Student: The target is a mitogen-activated protein kinase from Neocallimastigaceae, with this sequence: MDIQKEFDNIISKTQGLQAIIVSDKDGVILIQSTNPAFSLNNIDSSLSTSFAVACDQIGKIGLSKNKSITTFYKYHQMIQFNYNPLIITFIADKNANTGYLLNIGNDFEKPLSAIANSIVNSENNNYNNKQ

The starting minibinder is: MLIEIYNENPEVDDDEIAVIFEQEDDDGDEFYFVFIFDSDNDDKLEKFEFYSKDGKIDEEDFTKKQKKTLRKLNKQLKKIKKKIIN

Modelled complex:
Amino acid sequence: MDIQKEFDNIISKTQGLQAIIVSDKDGVILIQSTNPAFSLNNIDSSLSTSFAVACDQIGKIGLSKNKSITTFYKYHQMIQFNYNPLIITFIADKNANTGYLLNIGNDFEKPLSAIANSIVNSENNNYNNKQ
Amino acid sequence: MLIEIYNENPEVDDDEIAVIFEQEDDDGDEFYFVFIFDSDNDDKLEKFEFYSKDGKIDEEDFTKKQKKTLRKLNKQLKKIKKKIIN
Repeated sequence: MDIQKEFDNIISKTQGLQAIIVSDKDGVILIQSTNPAFSLNNIDSSLSTSFAVACDQIGKIGLSKNKSITTFYKYHQMIQFNYNPLIITFIADKNANTGYLLNIGNDFEKPLSAIANSIVNSENNNYNNKQ
Repeated sequence: MLIEIYNENPEVDDDEIAVIFEQEDDDGDEFYFVFIFDSDNDDKLEKFEFYSKDGKIDEEDFTKKQKKTLRKLNKQLKKIKKKIIN
């Protein structure tokens, strides 16, 4: 499966969906797809790290594990899926269908697990070269 | 309740921000935490709601440790709010 093309296709056919971002907990962006008219100038690494800390904090309440966090702002909504070690972030118009977006994100759990395993193997090799 | 929210969006005024955690327990039951903040300069937590499959859970049923964890979480949610594109 070509994940980049799949994300581009989903954005093109989903009303109000503006961006799909796959990152790790440190905020390193691995895959990014955006509506050409949408600007991501304010997205940085602290978005992913804040999500990771929030998931850890809510887990300490007990009873449950985090699957996602949905945030509604004035003009946008953001959905972040906890697919440890990866985070998928959707950015959409506030009026986009949240339930449809949640269903889309849930469909990517298995494909992203395969990507996460590939990244772990690649990081071991890159770590040796980058230090 | 939260499934119905995603079809109509939460009742969130233009000067409010809603943060909704979707949680799942070991049995596969869904839990939702809903935090409503005032978005005007203060980012104060205005409302907190907790929902299980059996309905709304009262805040008074949380332990003191759980309430302390929720206060720490509030600080992290302010960071999430600040990082989204306006």

Every structure and every change in binding discussed here comes from a model's predictions, and nothing has been measured.

What does the binder substitution I80V do in the first step?

Tutor: It is predicted to bind about as tightly as the start, which remains the running best. In the binder's second helix, either side chain rests against the target's S50 while the backbone hydrogen-bonds to target Y73. Valine keeps isoleucine's branched, nonpolar shape, so the missing carbon seems to matter little.

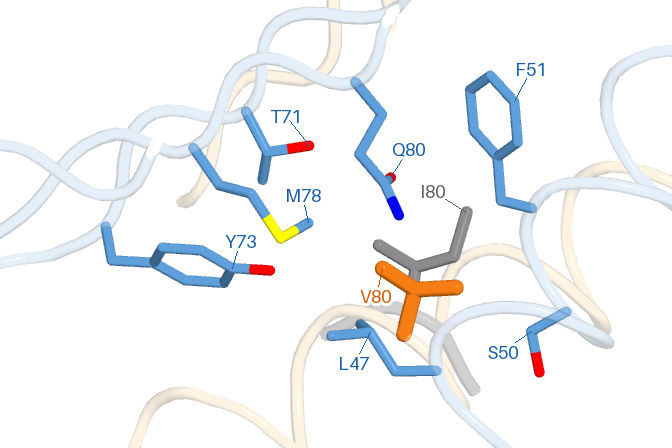
I80V, with the old side chain in gray, the new one in orange, and target residues including S50, T71 and Y73 in blue. Here and below, any dashes link polar atoms that lie close in one sampled model; the text counts only contacts that most of the models share.

Student: What about K83R, further along that helix?

Tutor: Predicted binding hardly moves, and lysine stays. Both positive side chains form a salt bridge with the target's D44. Arginine adds a hydrogen bond to target S46, but elsewhere binder D14 loses touch with target K74.

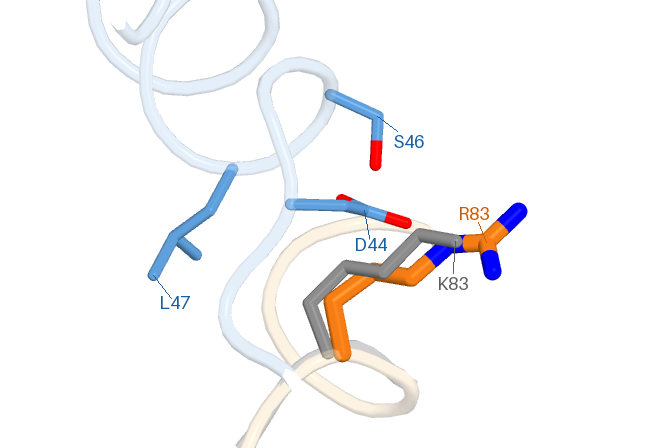
K83R beside target D44, S46 and L47.

Student: And P10K, in the binder's first helix?

Tutor: This design is predicted to bind more tightly and becomes the running best. Proline lies against the target's F72. Lysine keeps that contact, packs against target K94, and hydrogen-bonds to K94, the A96 backbone and T98. Binder Y6 also gains contact with target T70 and F72, although binder K83 loses its salt bridge. Lysine's reach may help, but so may simply removing proline, which restricts the backbone and lacks an amide hydrogen.

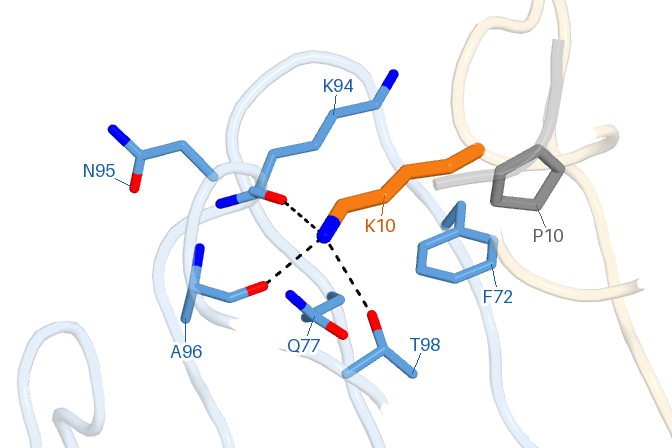
P10K with target F72, K94, A96 and T98.

Student: With K10 carried forward, how does I85M fare?

Tutor: No real change in binding is predicted, so it is left behind. In the loop at the binder's end, isoleucine touches the target's N41, whereas methionine lies against target Y73. One nonpolar side chain replaces another and switches partners without evident benefit.

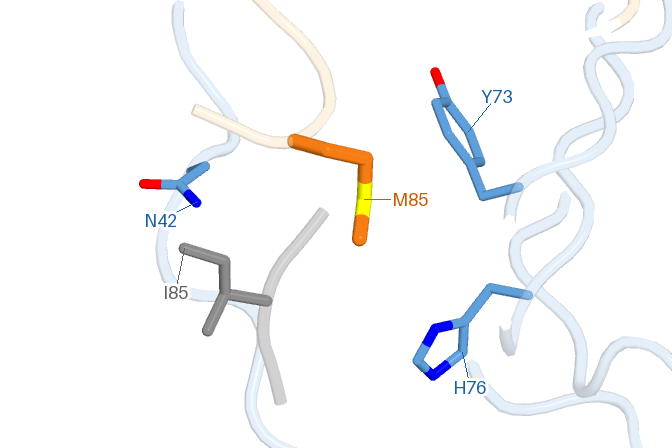
I85M near target N42, Y73 and H76, with the old binder laid onto the new pose.

Student: Next door, what happens with I84V?

Tutor: The predicted binding is much the same, and I84 stays. Isoleucine, at the end of the second helix, packs against the target's Y73, M78 and I91. Valine keeps Y73 and M78 and exchanges I91 for I43 and L47. This largely hydrophobic patch appears to accept either branched side chain.

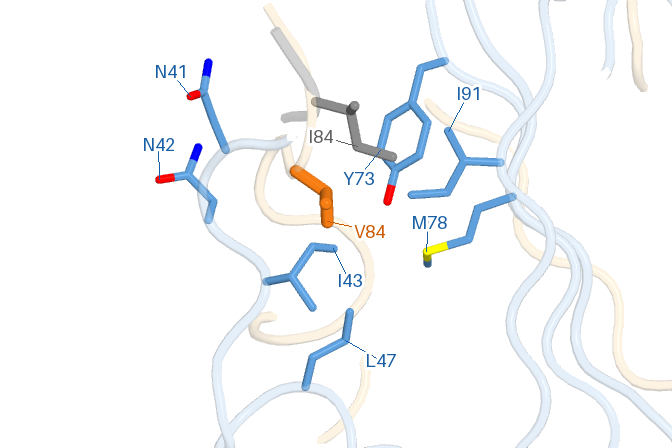
I84V among target I43, L47, Y73, M78 and I91.

Student: And I85L?

Tutor: It is expected to bind about as well as the running best and is not kept. Like methionine, leucine leaves the target's N41 for Y73. Binder K83 recovers its salt bridge with target D44, yet that brings no clear advantage.

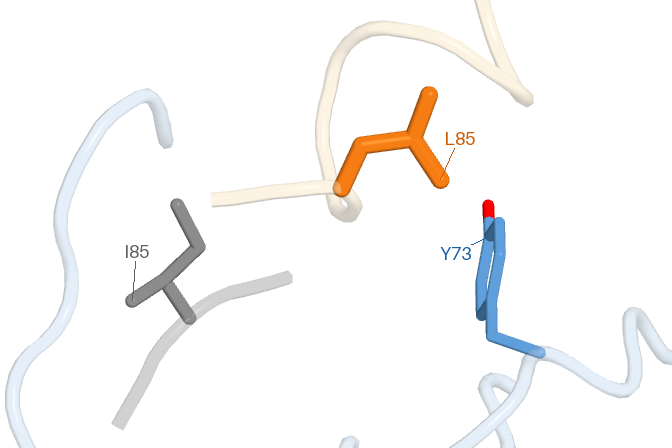
I85L beside target Y73, with the old binder laid onto the new pose.

Student: Back in the first helix, what does N9D do?

Tutor: The design is predicted to bind more weakly, so N9 stays. Asparagine only grazes the target's F72, and aspartate makes no lasting contact. Nearby, binder Y6 loses target T70 and T98, while binder I3 shifts from target G99 to T70, F72 and L102. The added charge may unsettle how this helix sits, though the contacts at position 9 explain little.

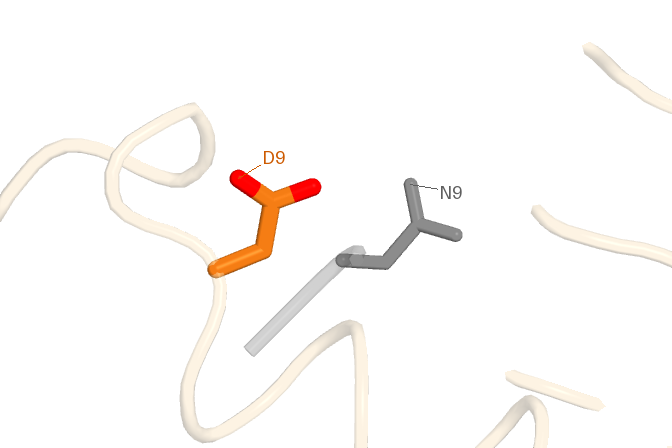
N9D, with the old binder laid onto the new pose and no target residue close enough to draw.

Student: The next step combines K10A, F21I and K81Q. What comes of it?

Tutor: Together they leave predicted binding about level, and none is kept. Alanine at 10 retains the target's F72 but loses lysine's hydrogen bonds. On the binder's first strand, isoleucine at 21 holds target I58 and I69 but no longer reaches A54. Glutamine at 81 packs against target Y73, which lysine only brushes. Effects could cancel, but the result hints that K10's hydrogen bonds are dispensable.

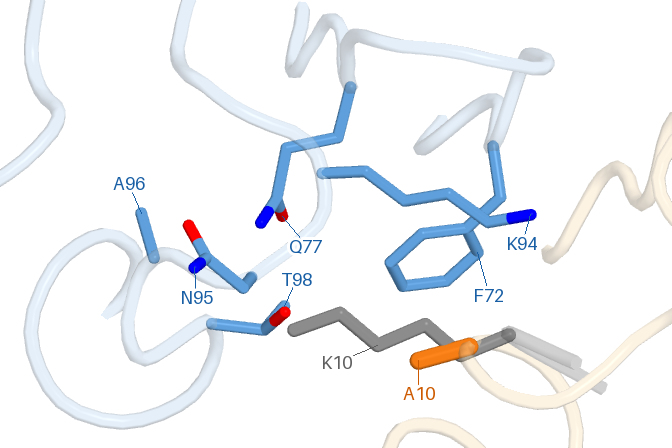
K10A with target F72, K94, A96 and T98.

Student: How about L77A, K83L and I85D together?

Tutor: This combination is predicted to bind more tightly, and all three enter the running best. Neither leucine nor alanine at 77 keeps a steady contact with the target. At 83, a lysine that only skims target N41 becomes a leucine packed against S46 and L47. Aspartate at 85 leaves N41 to nestle against target Y73, Y75 and H76, hydrogen-bonding to H76 and to the backbone of Y75 and H76.

Backbone amides are good partners for a carboxylate, so this plausibly anchors the binder's tail, although this step cannot divide the credit. The gain comes even as binder K10 loses its hydrogen bonds to target K94.

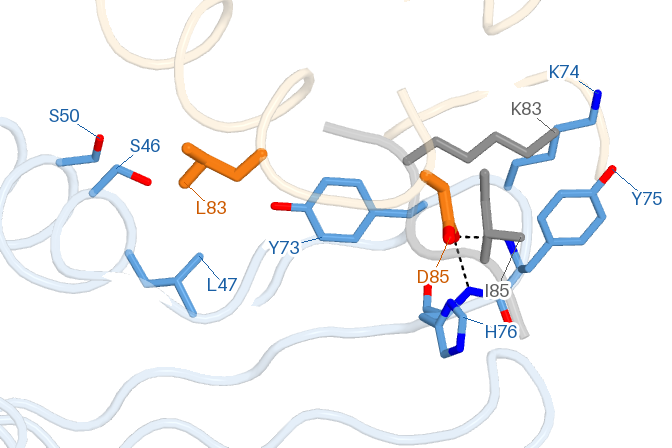
I85D and K83L with target S46, L47, Y73, Y75 and H76, the old binder laid onto the new pose.

Student: What does A18F do on the first strand?

Tutor: It is predicted to bind more weakly, and alanine stays. Both residues pair with the target's F72 through the backbone, and phenylalanine adds side-chain packing against it. However, the binder's second helix loses contacts: L73 with target I58, Q76 with target A54, and I80 with target T71. Perhaps making room for the ring shifts the binder and costs more than the new packing provides.

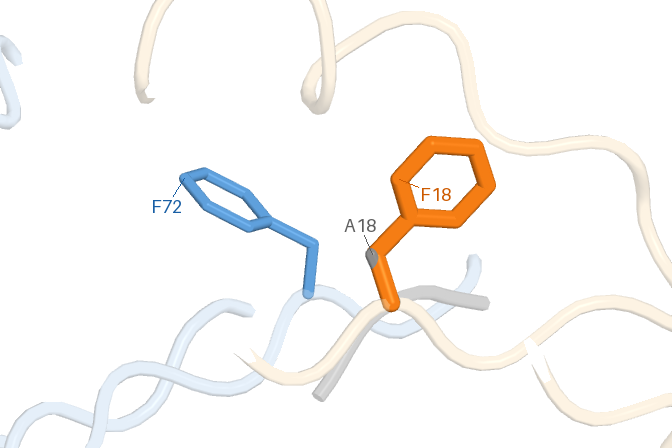
A18F beside target F72.

Student: And the combination of K10N, E22L and Q76R?

Tutor: That design is predicted to bind much more weakly and is dropped. Position 10 has no stable contact here as either lysine or asparagine. Leucine at 22, on the first strand, preserves backbone pairing with the target's K67 and S68 but cannot make glutamate's hydrogen bond to S68. Arginine at 76, in the second helix, keeps target V53 while losing A54 and glutamine's hydrogen bond to the S50 backbone. Binder I80 also loses target T71 and Y73. Any of these could contribute, so no single substitution takes the blame.

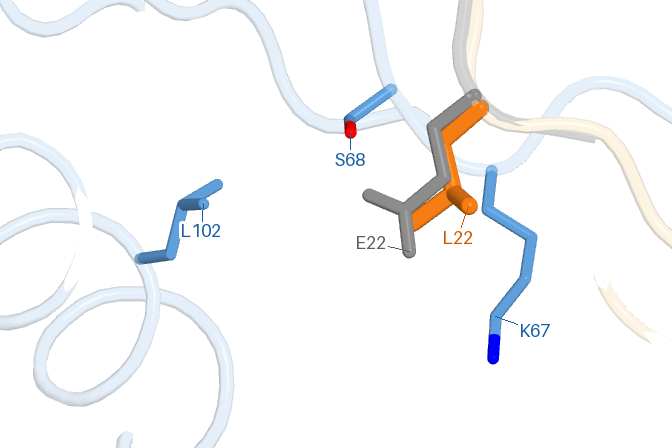
E22L with target K67, S68 and L102.

Student: What follows from K10Y, I17S and L73I?

Tutor: Binding is predicted to be essentially unchanged, so the running best stands. Tyrosine at 10 finds no steady partner either. At 17, on the first strand, isoleucine lightly touches the target's T71, F72 and Y73, and serine only skims F72. Isoleucine at 73 keeps target I58 and trades A54 for Q57 and I61, so nonpolar packing on that target helix continues.

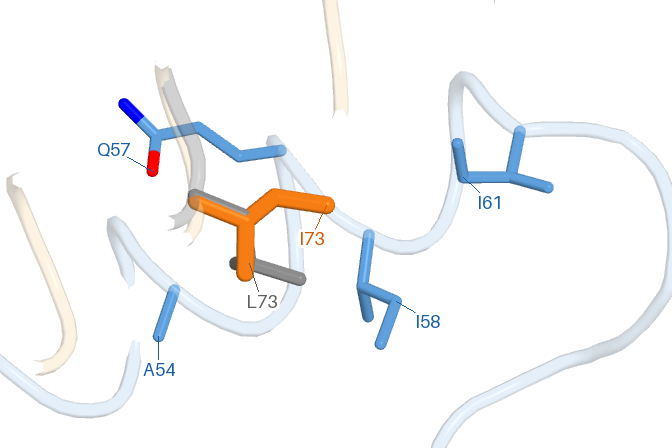
L73I against target A54, Q57, I58 and I61.

Student: And T69A, in the second helix?

Tutor: The prediction shows no appreciable difference in binding, and threonine stays. Both side chains touch the target's I61, suggesting that this hydrophobic contact has no need of threonine's hydroxyl.

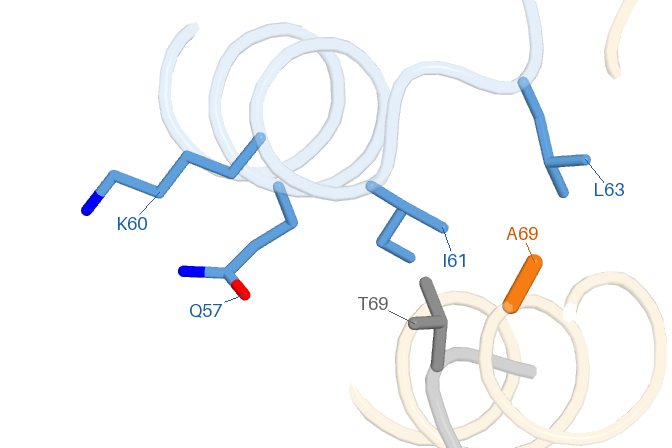
T69A near target Q57, K60, I61 and L63.

Student: What about Q76Y?

Tutor: The design is predicted to bind more tightly, making it the new running best. Glutamine hydrogen-bonds to the target's S50 backbone and packs against V53 and A54. Tyrosine lies against target S50, F51, A54 and I69 and hydrogen-bonds to target Q80. Its ring probably fills the space between the target's helix and sheet, with the hydroxyl finding a polar partner there. Elsewhere, binder K10 regains contact with target K94, while binder L73 loses target I58.

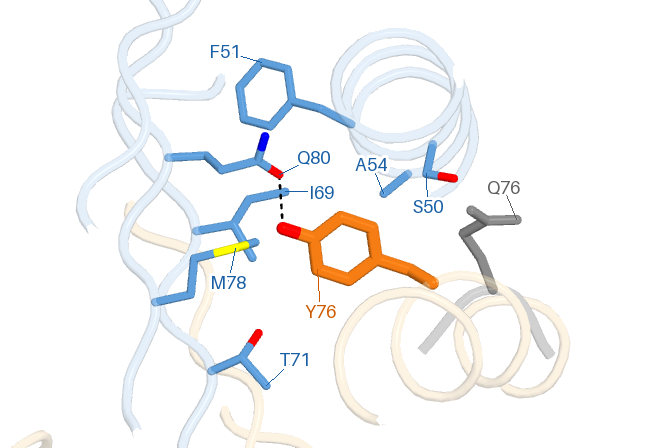
Q76Y among target S50, F51, A54, I69 and Q80.

Student: With Y76 in place, how do A18E, F21M and F62Y fare?

Tutor: They are predicted to make the binder bind far more weakly, and none is carried forward. Glutamate at 18 keeps the pairing and packing with the target's F72 but puts a charge beside that ring. Methionine at 21 holds target I58 and I69 and loses A54. Tyrosine at 62, in a binder loop, gives up phenylalanine's contact with target I61, and binder E24 loses its salt bridge to target K67.

The cause cannot be isolated. Still, F21I also loses A54 in a design that holds level, so that contact alone is an unlikely explanation.

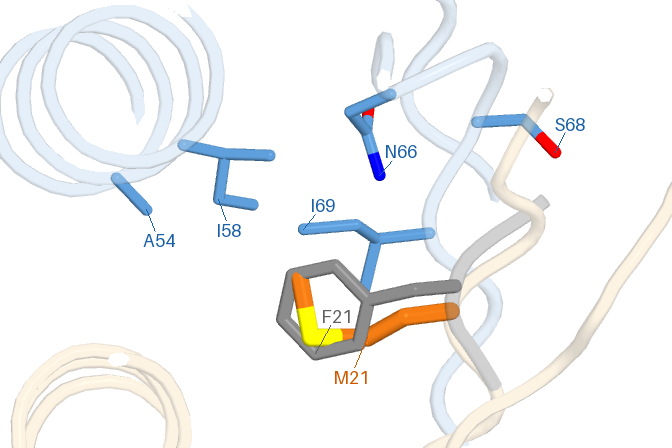
F21M with target A54, I58 and I69.

Student: And D85N?

Tutor: It is predicted to bind more weakly, so aspartate stays. D85 packs along the target's Y73 to H76 and hydrogen-bonds to Y75 and H76. Asparagine loses all of this and only grazes target N41, while binder I84 loses its backbone hydrogen bond to target H76. The two side chains are nearly the same size, which suggests that the carboxylate is what holds the tail there.

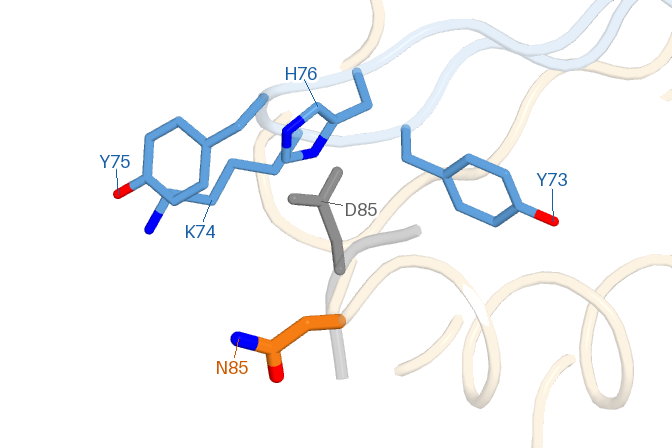
D85N beside target Y73, K74, Y75 and H76.

Student: Which design is best overall?

Tutor: The one carrying P10K, Q76Y, L77A, K83L and I85D. It has a confidently modelled interface and is predicted to bind much more tightly than the start. Its sequence is: MLIEIYNENKEVDDDEIAVIFEQEDDDGDEFYFVFIFDSDNDDKLEKFEFYSKDGKIDEEDFTKKQKKTLRKLNKYAKKIKKLIDN

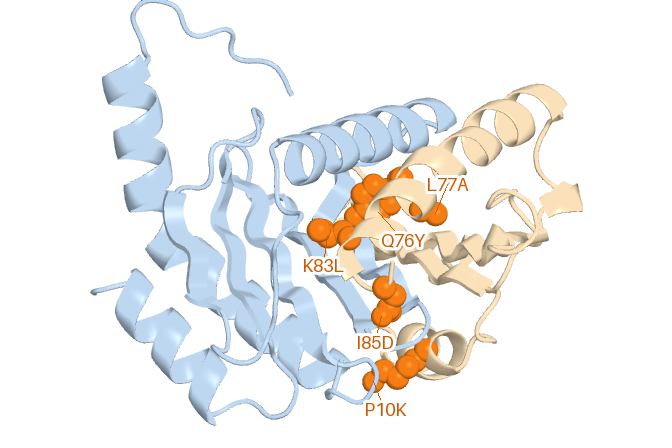
The final complex, with the target in pale blue, the binder in pale orange, and side chains that differ from the start as orange spheres.

Student: So what does this target want from a binder?

Tutor: The predictions favor a binder strand, positions 18 to 24, paired through its backbone with the target's K65 to F72. Along it, they favor a small alanine at 18 and retain glutamates at 22 and 24 facing target S68 and K67. Hydrophobic binder residues, including F21, F33, F35, F62 and L70, cover target I58 and I61, while binder Y6 rests on target F72 and L102.

The clearest preferences are tyrosine at 76, reaching target F51, I69 and Q80, and aspartate at 85, against target Y75 and H76. Lysine beats proline at 10, though it may not be uniquely suited. Positions 80 and 84 accept either isoleucine or valine, and 69 tolerates alanine.

The predictions argue against aspartate at 9, a bulky ring at 18 and asparagine in place of D85. The combinations K10N, E22L, Q76R and A18E, F21M, F62Y are strongly disfavored, though only as groups.